# Designing a minibinder against a VapC toxin

The target was a type II toxin-antitoxin system VapC family toxin from Brevundimonas sp.

Target sequence: MSDYLDASALVSVLLGEPTSRAVRAHLRLGSAEPIISSFGVGECSAAIAGLVVMGRKTESEAVALLTALDEWVATSATLGPIRDSDITEANRIVRRFDLKLRLPDAIHVATARRMNARLITLDRRMAAAANALGIACINPTEISV

Starting binder: MENGAFLTEAFFRAFDELERIGKIKDPEEKKEAFQEFYNKVSDPAGKITIKNAIKEQYGVEID

The two are predicted to dock like this:
């Protein structure tokens, strides 16, 4: 079973955040290429761009981080396309009010389910929703459910 | 040479080195070791990631 990385996990590693240690440990031991969706790449790009907008990184620094992301995706990850069926399923998921998911999170859950992949996320709400839906999921900073 | 290129084995080993340096007890010695290691990183993204990690994970400000 392949790992599907949501943007939170990948951004943590790219920026060297405190949570990145657990994500790095998980990725280093993996035997198969991780999956990242085109939507997940877009979310990583938006997070990095946000740092420039907030004045926390220069444009030059952001370009360096985005280049590293692109090179990793091209050489070491499986880029998973988003399909219209993922959006349809995400719409169904957000209508389950008990899951309390926003649409971007539901897209990751739906896409990971379609790909029969294990969802790797640092978002506790996304992990809880995946568990409630019977989807394999790990938050590397917590004990696996 | 791209030392510390994202998610390569060199990248993972760079963080092993940060963990080793982070165990140094003398604060001044620890800061100097972090600074020296950072100065040796050639990969532009790796320098950004490592400098941010030193601050956010170890609480050390380097130049």
């Amino acid at each position: 079973m392949s790992d599907y990385l949501d943007a939170s996990a990948l951004v943590s590693v790219l920026l060297g955040e405190p949570t990145s240690r657990a994500v790095r440990a998980h990725l280093r031991l993996g035997s198969a290429e991780p999956i990242i969706s085109s939507f997940g790449v877009g979310e990583c790009s938006a997070a990095i761009a946000g740092l420039v907008v907030m004045g926390r990184k220069t444009e030059s620094e952001a370009v360096a981080l985005l280049t590293a992301l692109d090179e990793w995706v091209a050489t070491s990850a499986t880029l998973g396309p988003i399909r219209d069926s993922d959006i349809t399923e995400a719409n169904r998921i957000v209508r389950r009010f008990d899951l309390k998911l926003r649409l971007p999170d539901a897209i990751h859950v739906a896409t990971a389910r379609r790909m029969n992949a294990r969802l790797i996320t640092l978002d506790r709400r996304m992990a809880a929703a995946a568990n409630a839906l019977g989807i394999a999921c790990i938050n590397p900073t917590e004990i696996s459910v | 040479m791209e030392n510390g290129a994202f998610l390569t084995e060199a990248f993972f080993r760079a963080f092993d080195e940060l963990e080793r340096i982070g165990k140094i007890k003398d604060p001044e010695e620890k800061k100097e070791a972090f600074q020296e290691f950072y100065n040796k990183v050639s990969d532009p993204a790796g320098k950004i990631t490592i400098k941010n990690a030193i601050k956010e994970q170890y609480g050390v400000e380097i130049d």

Every structure here was computed rather than measured, so take each effect on binding as a prediction.

## Helices 1 and 3

We began on the binder's helix 3, changing Ala45 to Gly where a methyl group rested against the target's Leu65. The variant came out far behind in the prediction and could not be placed reliably. Glycine removes that methyl and tends to loosen a helix, and either effect may have mattered.

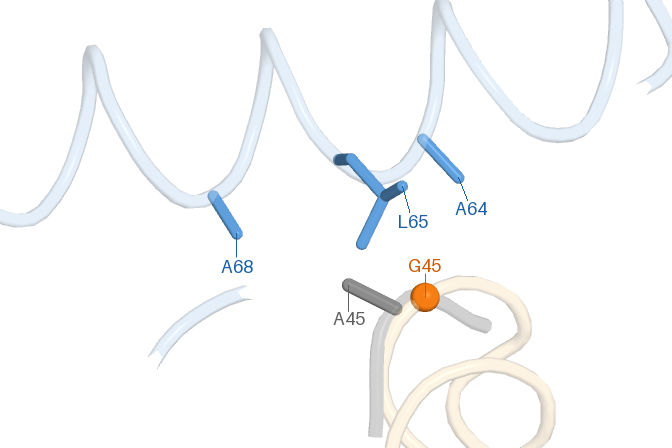
Ala45 to Gly, overlaid on the earlier pose near target Ala64, Leu65 and Ala68, with the old side chain gray, the new one orange and target residues blue. Dashes in these pictures mark polar contacts in a single prediction; the discussion ignores those that don't recur across predictions.

Round 2 took us to helix 1 with Phe12 to Tyr. The original ring lay against the target's Arg24, Leu27 and Arg28. This replacement was computed to be strongly unfavorable, leaving no dependable binding arrangement. Perhaps the added hydroxyl fitted poorly among the leucine and the arginines' greasy stems.

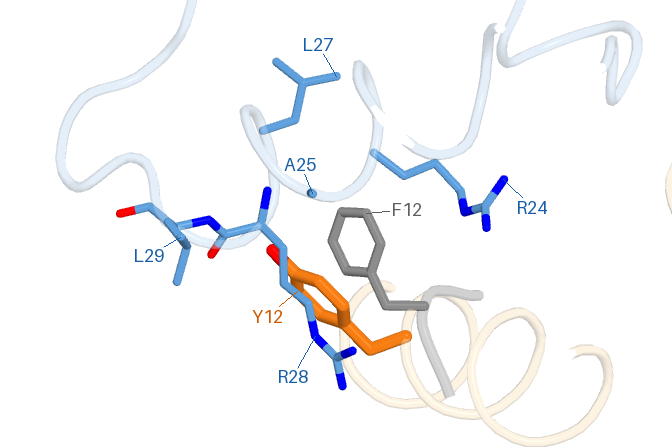
Phe12 to Tyr, overlaid on the earlier pose beside target Arg24, Leu27 and Arg28.

One helical turn along, round 3 changed Phe15 to Met, at a ring that leaned on target Arg24. By the model, this binder was much less likely to bind, and its position was uncertain. A flexible chain may be a poor substitute for a flat aromatic face beside arginine.

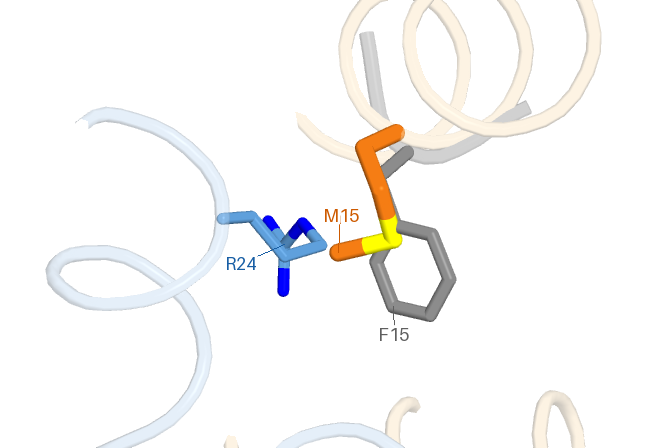
Phe15 to Met, overlaid on the earlier pose beside target Arg24.

Round 4 tried Asn52 to Asp on helix 3, where the amide hydrogen-bonded to the backbone of target Leu15. It fell far behind in the prediction, with no trustworthy placement. Aspartate cannot donate a hydrogen bond as asparagine does, which may have been costly in these surroundings.

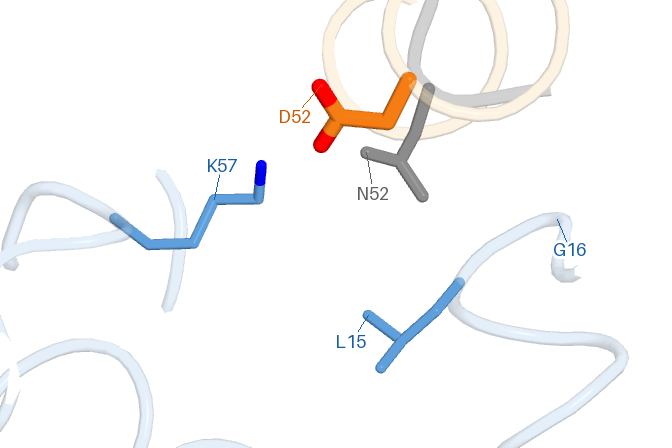
Asn52 to Asp, overlaid on the earlier pose near target Leu15, Gly16 and Lys57.

In round 5 we had Phe15 to Thr, again at the contact with target Arg24. The computed effect was strongly unfavorable, and no convincing complex emerged. Threonine is short and suits helices poorly, so it probably could not stand in for the ring.

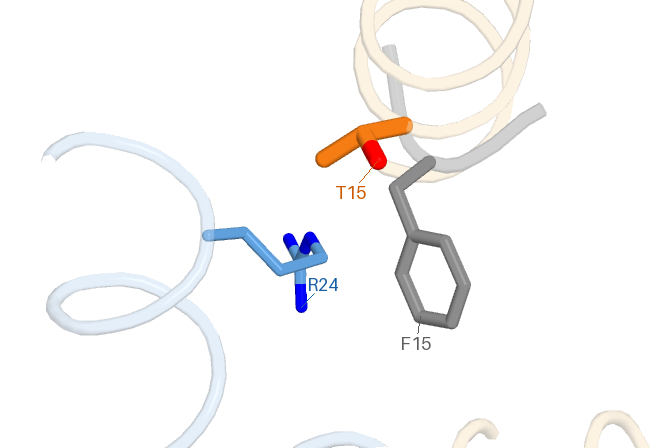
Phe15 to Thr, overlaid on the earlier pose beside target Arg24.

## The N-terminal loop and position 15

Round 6 changed Phe6 to Leu in the binder's N-terminal loop, which nestled against the target's Leu10, Val13, Leu14 and Trp72. The prediction was essentially unchanged, so we kept Phe6. Leucine lost Leu10 but reached the rest, suggesting that this oily patch could accept a smaller hydrophobic side chain.

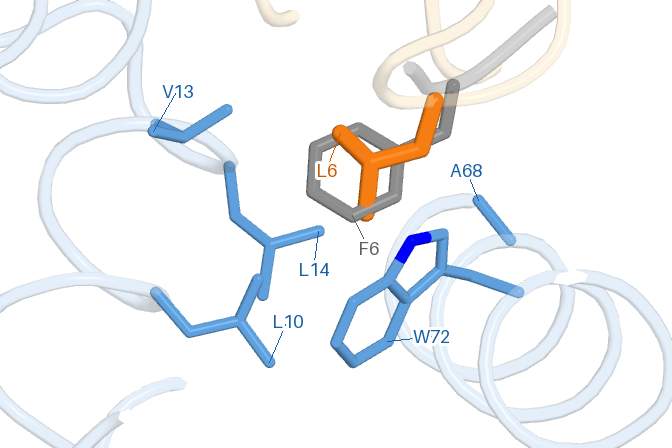
Phe6 to Leu among target Leu10, Val13, Leu14 and Trp72.

Round 7 returned to the ring beside target Arg24 with Phe15 to Tyr. It came out behind in the prediction, though less severely than methionine or threonine had. Tyrosine still lay against Arg24, so the contacts did not explain the loss.

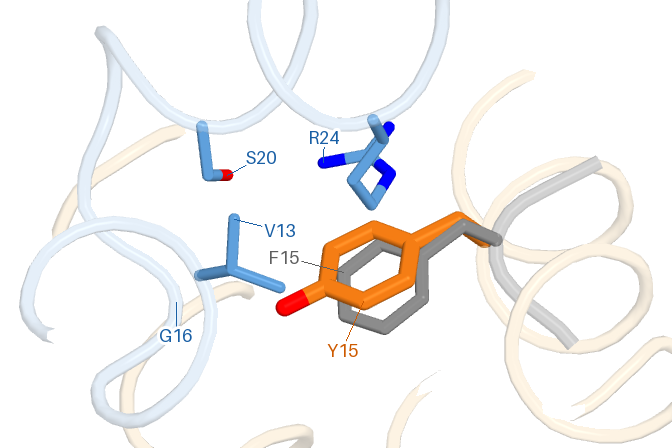
Phe15 to Tyr near target Val13, Gly16, Ser20 and Arg24.

## Helix 3 and the target's Lys57

Round 8 shortened Ile48 to Val, on helix 3 against the target's Lys57, Glu61 and Leu65. This was computed to be favorable and became the working design. Valine kept the same neighbors. Meanwhile, binder Asn52 gained a hydrogen bond to target Lys57, and binder Gln57 lost one to target Ser20. The smaller side chain may have let the helix settle differently.

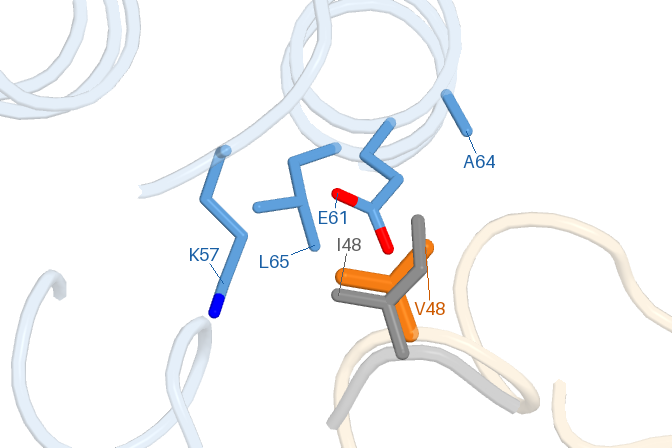
Ile48 to Val beside target Lys57, Glu61 and Leu65.

Round 9 combined Glu2 to Leu, Thr49 to Ile, Asn52 to Asp and Glu56 to Asn. Glu2 had no lasting target contact, while Thr49 touched target Leu14 and hydrogen-bonded to its backbone. Asn52 bonded to the target's Leu15 backbone and Lys57, and Glu56 only grazed target Pro18. The combination came out ahead in the prediction, and we carried the whole set into the working design.

Leu2 still had no steady partner. Ile49 gave up the hydrogen bond but spanned the target's Leu14 and Leu65. Asp52 formed a salt bridge with Lys57, and Asn56 bonded to the backbone of Leu15 and Gly16. Elsewhere, binder Phe6 reached target Ala68 and binder Gln57 regained Ser20, although some nonpolar contacts faded and binder Arg13 approached the like-charged target Arg28.

Why was Asp52 acceptable now, after round 4? Possibly Asn56 took over the backbone bonding while aspartate paired with the lysine. We could not credit any single replacement.

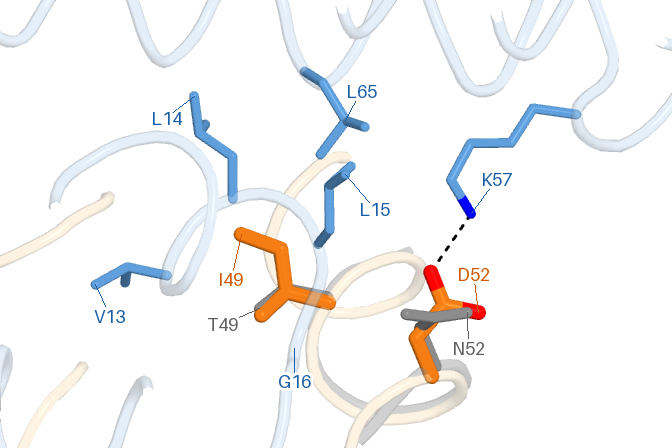
Thr49 to Ile and Asn52 to Asp near target Leu14, Leu15, Lys57 and Leu65.

## The aromatic face of helix 1 and its neighbors

Round 10 brought together Ala5 to Pro, Phe12 to Tyr, Ala33 to Leu and Ser42 to Thr. Only Phe12 had steady target contacts, with Arg24, Leu27 and Arg28. By the model, the variant was far less likely to bind. It adopted a different pose, with Tyr12 brushing the target's Gly50, Val53 and Met54, and Thr42 skimming Arg102 and Arg125. Round 2 made Tyr12 a reasonable suspect, though the others could have contributed.

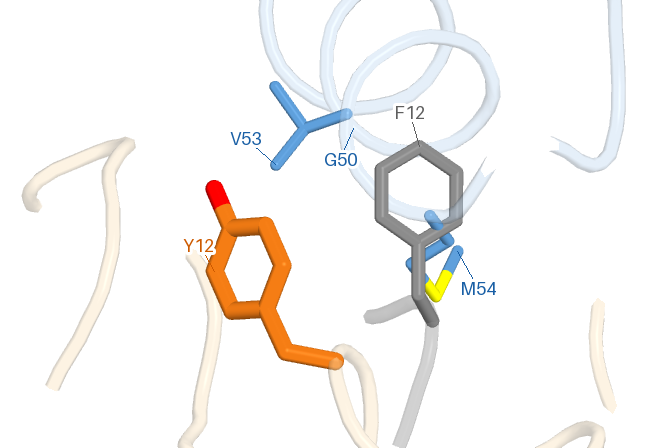
Phe12 to Tyr near target Gly50, Val53 and Met54, with the old binder overlaid on the new pose.

Round 11 put a smaller, more polar ring at the contact with target Arg24: Phe15 to His. The replacement was computed to be strongly unfavorable. The binder shifted to another pose, where His15 touched target Met54 and hydrogen-bonded to its backbone. Apparently, aromatic character alone was not enough to hold the original arrangement.

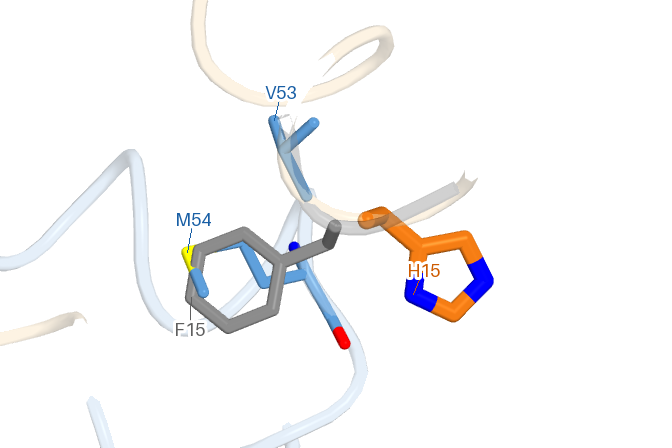
Phe15 to His near target Val53 and Met54, with the old binder overlaid on the new pose.

Round 12 made Phe12 to Leu, Asp16 to Pro, Val48 to Lys and Ile49 to Ala. On the target, Phe12 had covered Arg24, Leu27 and Arg28, Asp16 had paired with Arg28, Val48 had met Glu61 and Leu65, and Ile49 had spanned Leu14 and Leu65. The set landed far behind in the prediction, without a reliable placement. Proline could have disrupted helix 1, while the other replacements reduced hydrophobic contact or put charge beside a leucine.

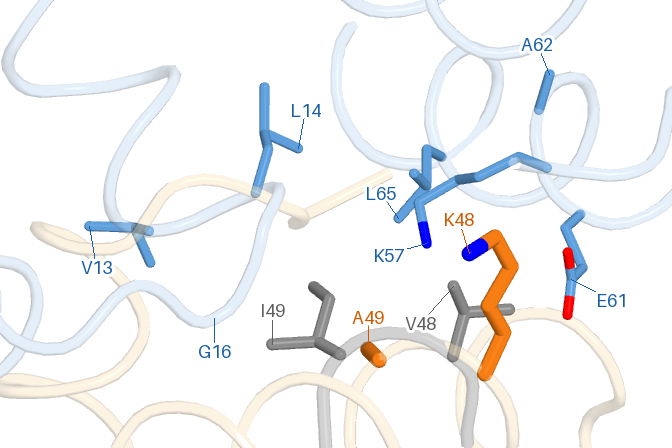
Ile49 to Ala and Val48 to Lys, overlaid on the earlier pose near target Leu14, Glu61 and Leu65.

Round 13 joined Phe12 to Tyr and Phe15 to Met, both at rings touching target Arg24, with the reversions Asp52 to Asn and Asn56 to Glu. Asp52 had held target Lys57, and Asn56 the backbone of Leu15 and Gly16. Binding became much less likely, by the model, and no credible complex appeared. Each ring replacement had already fared poorly alone, so we learned little about the reversions.

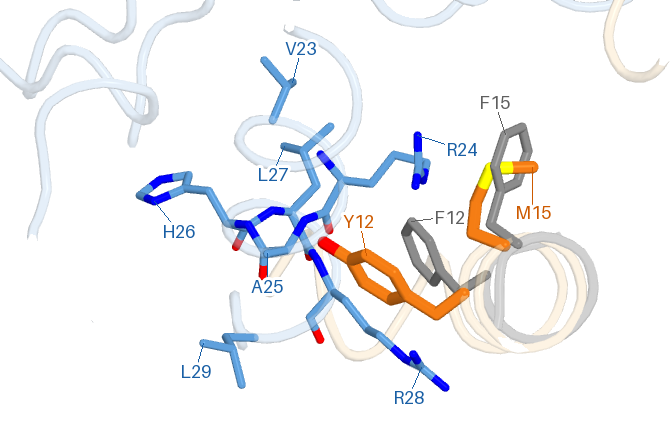
Phe12 to Tyr and Phe15 to Met, overlaid on the earlier pose near target Arg24, Leu27 and Arg28.

Round 14 comprised Phe6 to Leu, Phe11 to Leu, Phe15 to Leu and Glu19 to Lys. Phe6 had occupied the patch around target Trp72, Phe11 had touched target Val13 and shared Arg24 with Phe15, and Glu19 had paired with target Arg21. The computed result was strongly unfavorable, with the binder's location unresolved. Losing so much aromatic surface and putting lysine opposite arginine were both plausible causes.

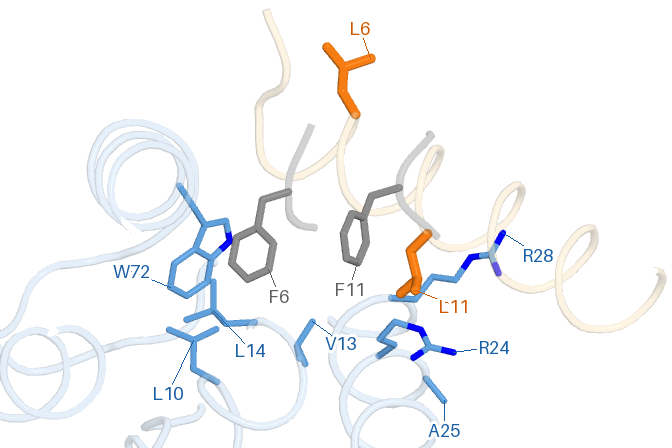
Phe6 to Leu and Phe11 to Leu, overlaid on the earlier pose near target Val13, Arg24 and Trp72.

Round 15 repeated Phe15 to Met beside target Arg24, now in the working design with its altered helix 3. It came out behind in the prediction. This time methionine stayed against Arg24, while binder Asn56 lost its bond to target Gly16. The revised helix may have helped preserve the pose, but phenylalanine was still preferred.

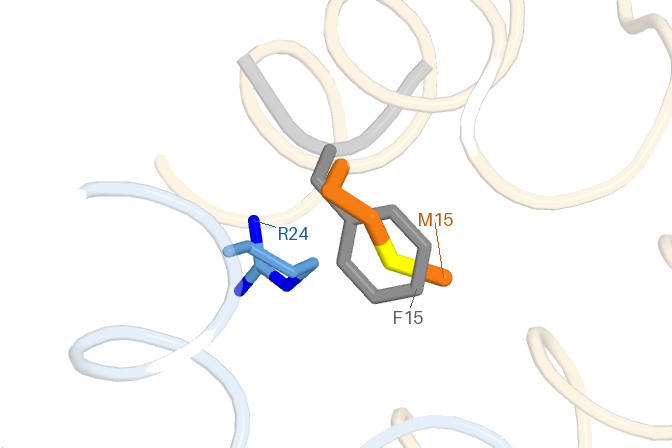
Phe15 to Met beside target Arg24.

Round 16 tested Phe6 to Leu, Leu7 to Val, Phe12 to Glu and Ala53 to Met. Phe6 and Leu7 had both touched target Trp72, Leu7 and Phe12 had shared target Leu27, and Ala53 had just brushed target Gly16. This variant was far less likely to bind, by the model.

Glu12 formed a salt bridge with Arg24 and Met53 rested on Gly16, but Val7 moved toward Arg24 and Arg28, and neither Val7 nor Glu12 reached Leu27. Leu6 and Phe11 lost target Val13, Leu6 also lost Leu10, and binder Asp16 lost its bridge to Arg28. The new charge pair probably could not repay those losses.

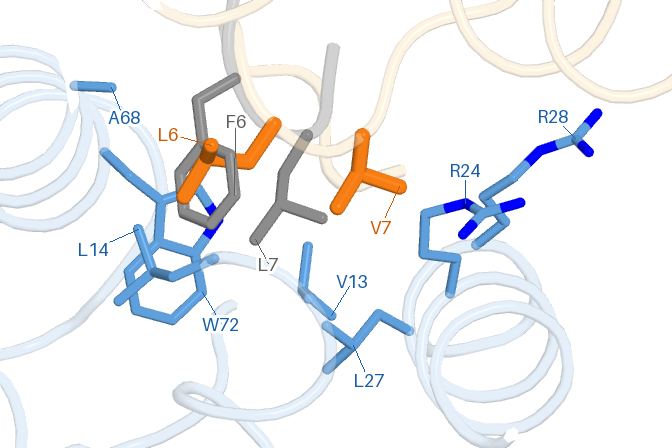
Phe6 to Leu and Leu7 to Val near target Leu14, Arg24, Arg28 and Trp72.

## The helix faces and the N-terminal loop

Round 17 combined Glu9 to Asp, Phe15 to Ile, Pro44 to Ala and Val48 to Ile. On the target, Glu9 had paired with Arg28, Phe15 had leaned on Arg24, Pro44 had skimmed Ala64, and Val48 had met Glu61 and Leu65. The variant trailed far behind in the prediction and could not be positioned with any certainty. It removed the sensitive Phe15 ring and undid round 8, though the individual costs could not be separated.

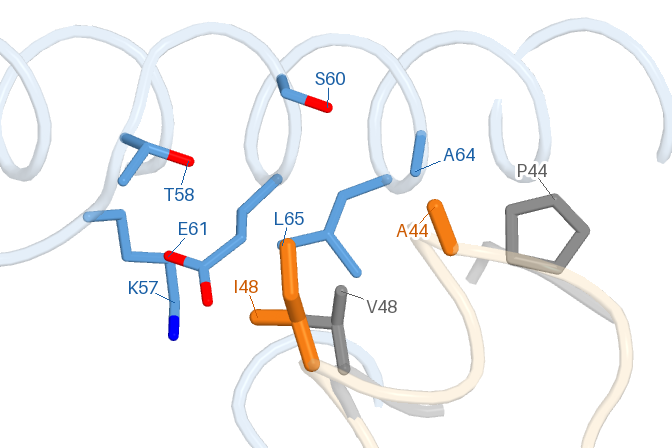
Val48 to Ile and Pro44 to Ala, overlaid on the earlier pose near target Glu61, Ala64 and Leu65.

Round 18 changed Gly4 to Val, at a loop position with no lasting target contact. It was computed to be favorable and became the working design. Valine made no steady contact either. Binder Ala45 shifted from target Leu65 to Ala64, binder Arg13 drew away from target Arg28, and binder Asn56 lost Gly16. Valine may have stiffened the loop leading into Phe6, but the contacts gave no clear explanation.

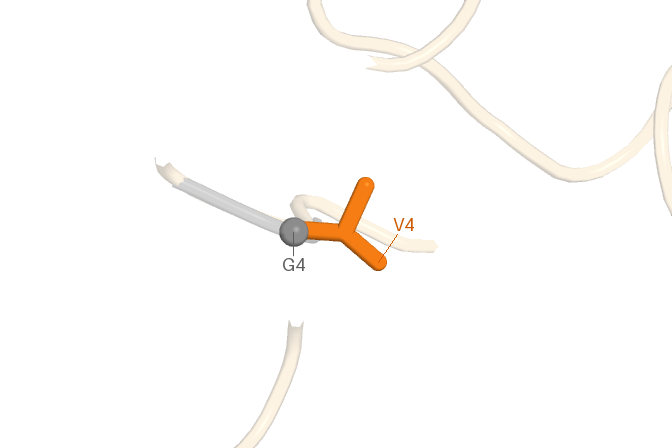
Gly4 to Val, with no target residue close enough to be drawn.

## The whole interface

That design was the best overall, far ahead of the start in the prediction and with a confidently modeled interface. It carried Glu2 to Leu, Gly4 to Val, Ile48 to Val, Thr49 to Ile, Asn52 to Asp and Glu56 to Asn.

Final binder: MLNVAFLTEAFFRAFDELERIGKIKDPEEKKEAFQEFYNKVSDPAGKVIIKDAIKNQYGVEID

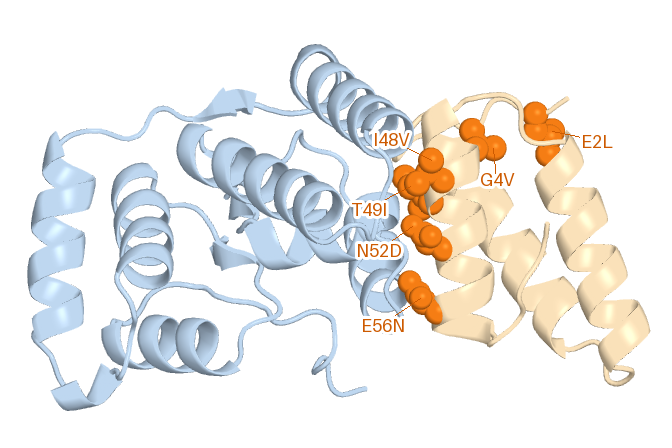
The final complex, with the target pale blue, the binder pale orange and the side chains that differ from the start as orange spheres.

So what did this target want? The predictions favored hydrophobic side chains at binder positions 6 and 7, against the target's Trp72 patch, with leucine tolerated at 6. Along helix 1, they favored phenylalanine at 12 and 15 against target Arg24, with Phe11 retained beside them. Binder Glu9 and Asp16 paired with target Arg28, and Glu19 with Arg21, although these acids were never tested singly.

On helix 3, the predictions favored small nonpolar Ala45 and Val48 near the target's Ala64 and Leu65. They also favored a combination that placed Ile49 against target Leu14 and Leu65, Asp52 opposite target Lys57, and Asn56 on the Leu15 backbone. Binder Gln57 added hydrogen bonds along the target's Gly16–Ser20 stretch, and valine beat glycine at position 4, outside the contact surface.

The predictions argued against glycine at 45, Asp52 introduced alone into the starting helix, and every alternative tried for Phe12 or Phe15, even one as similar as tyrosine.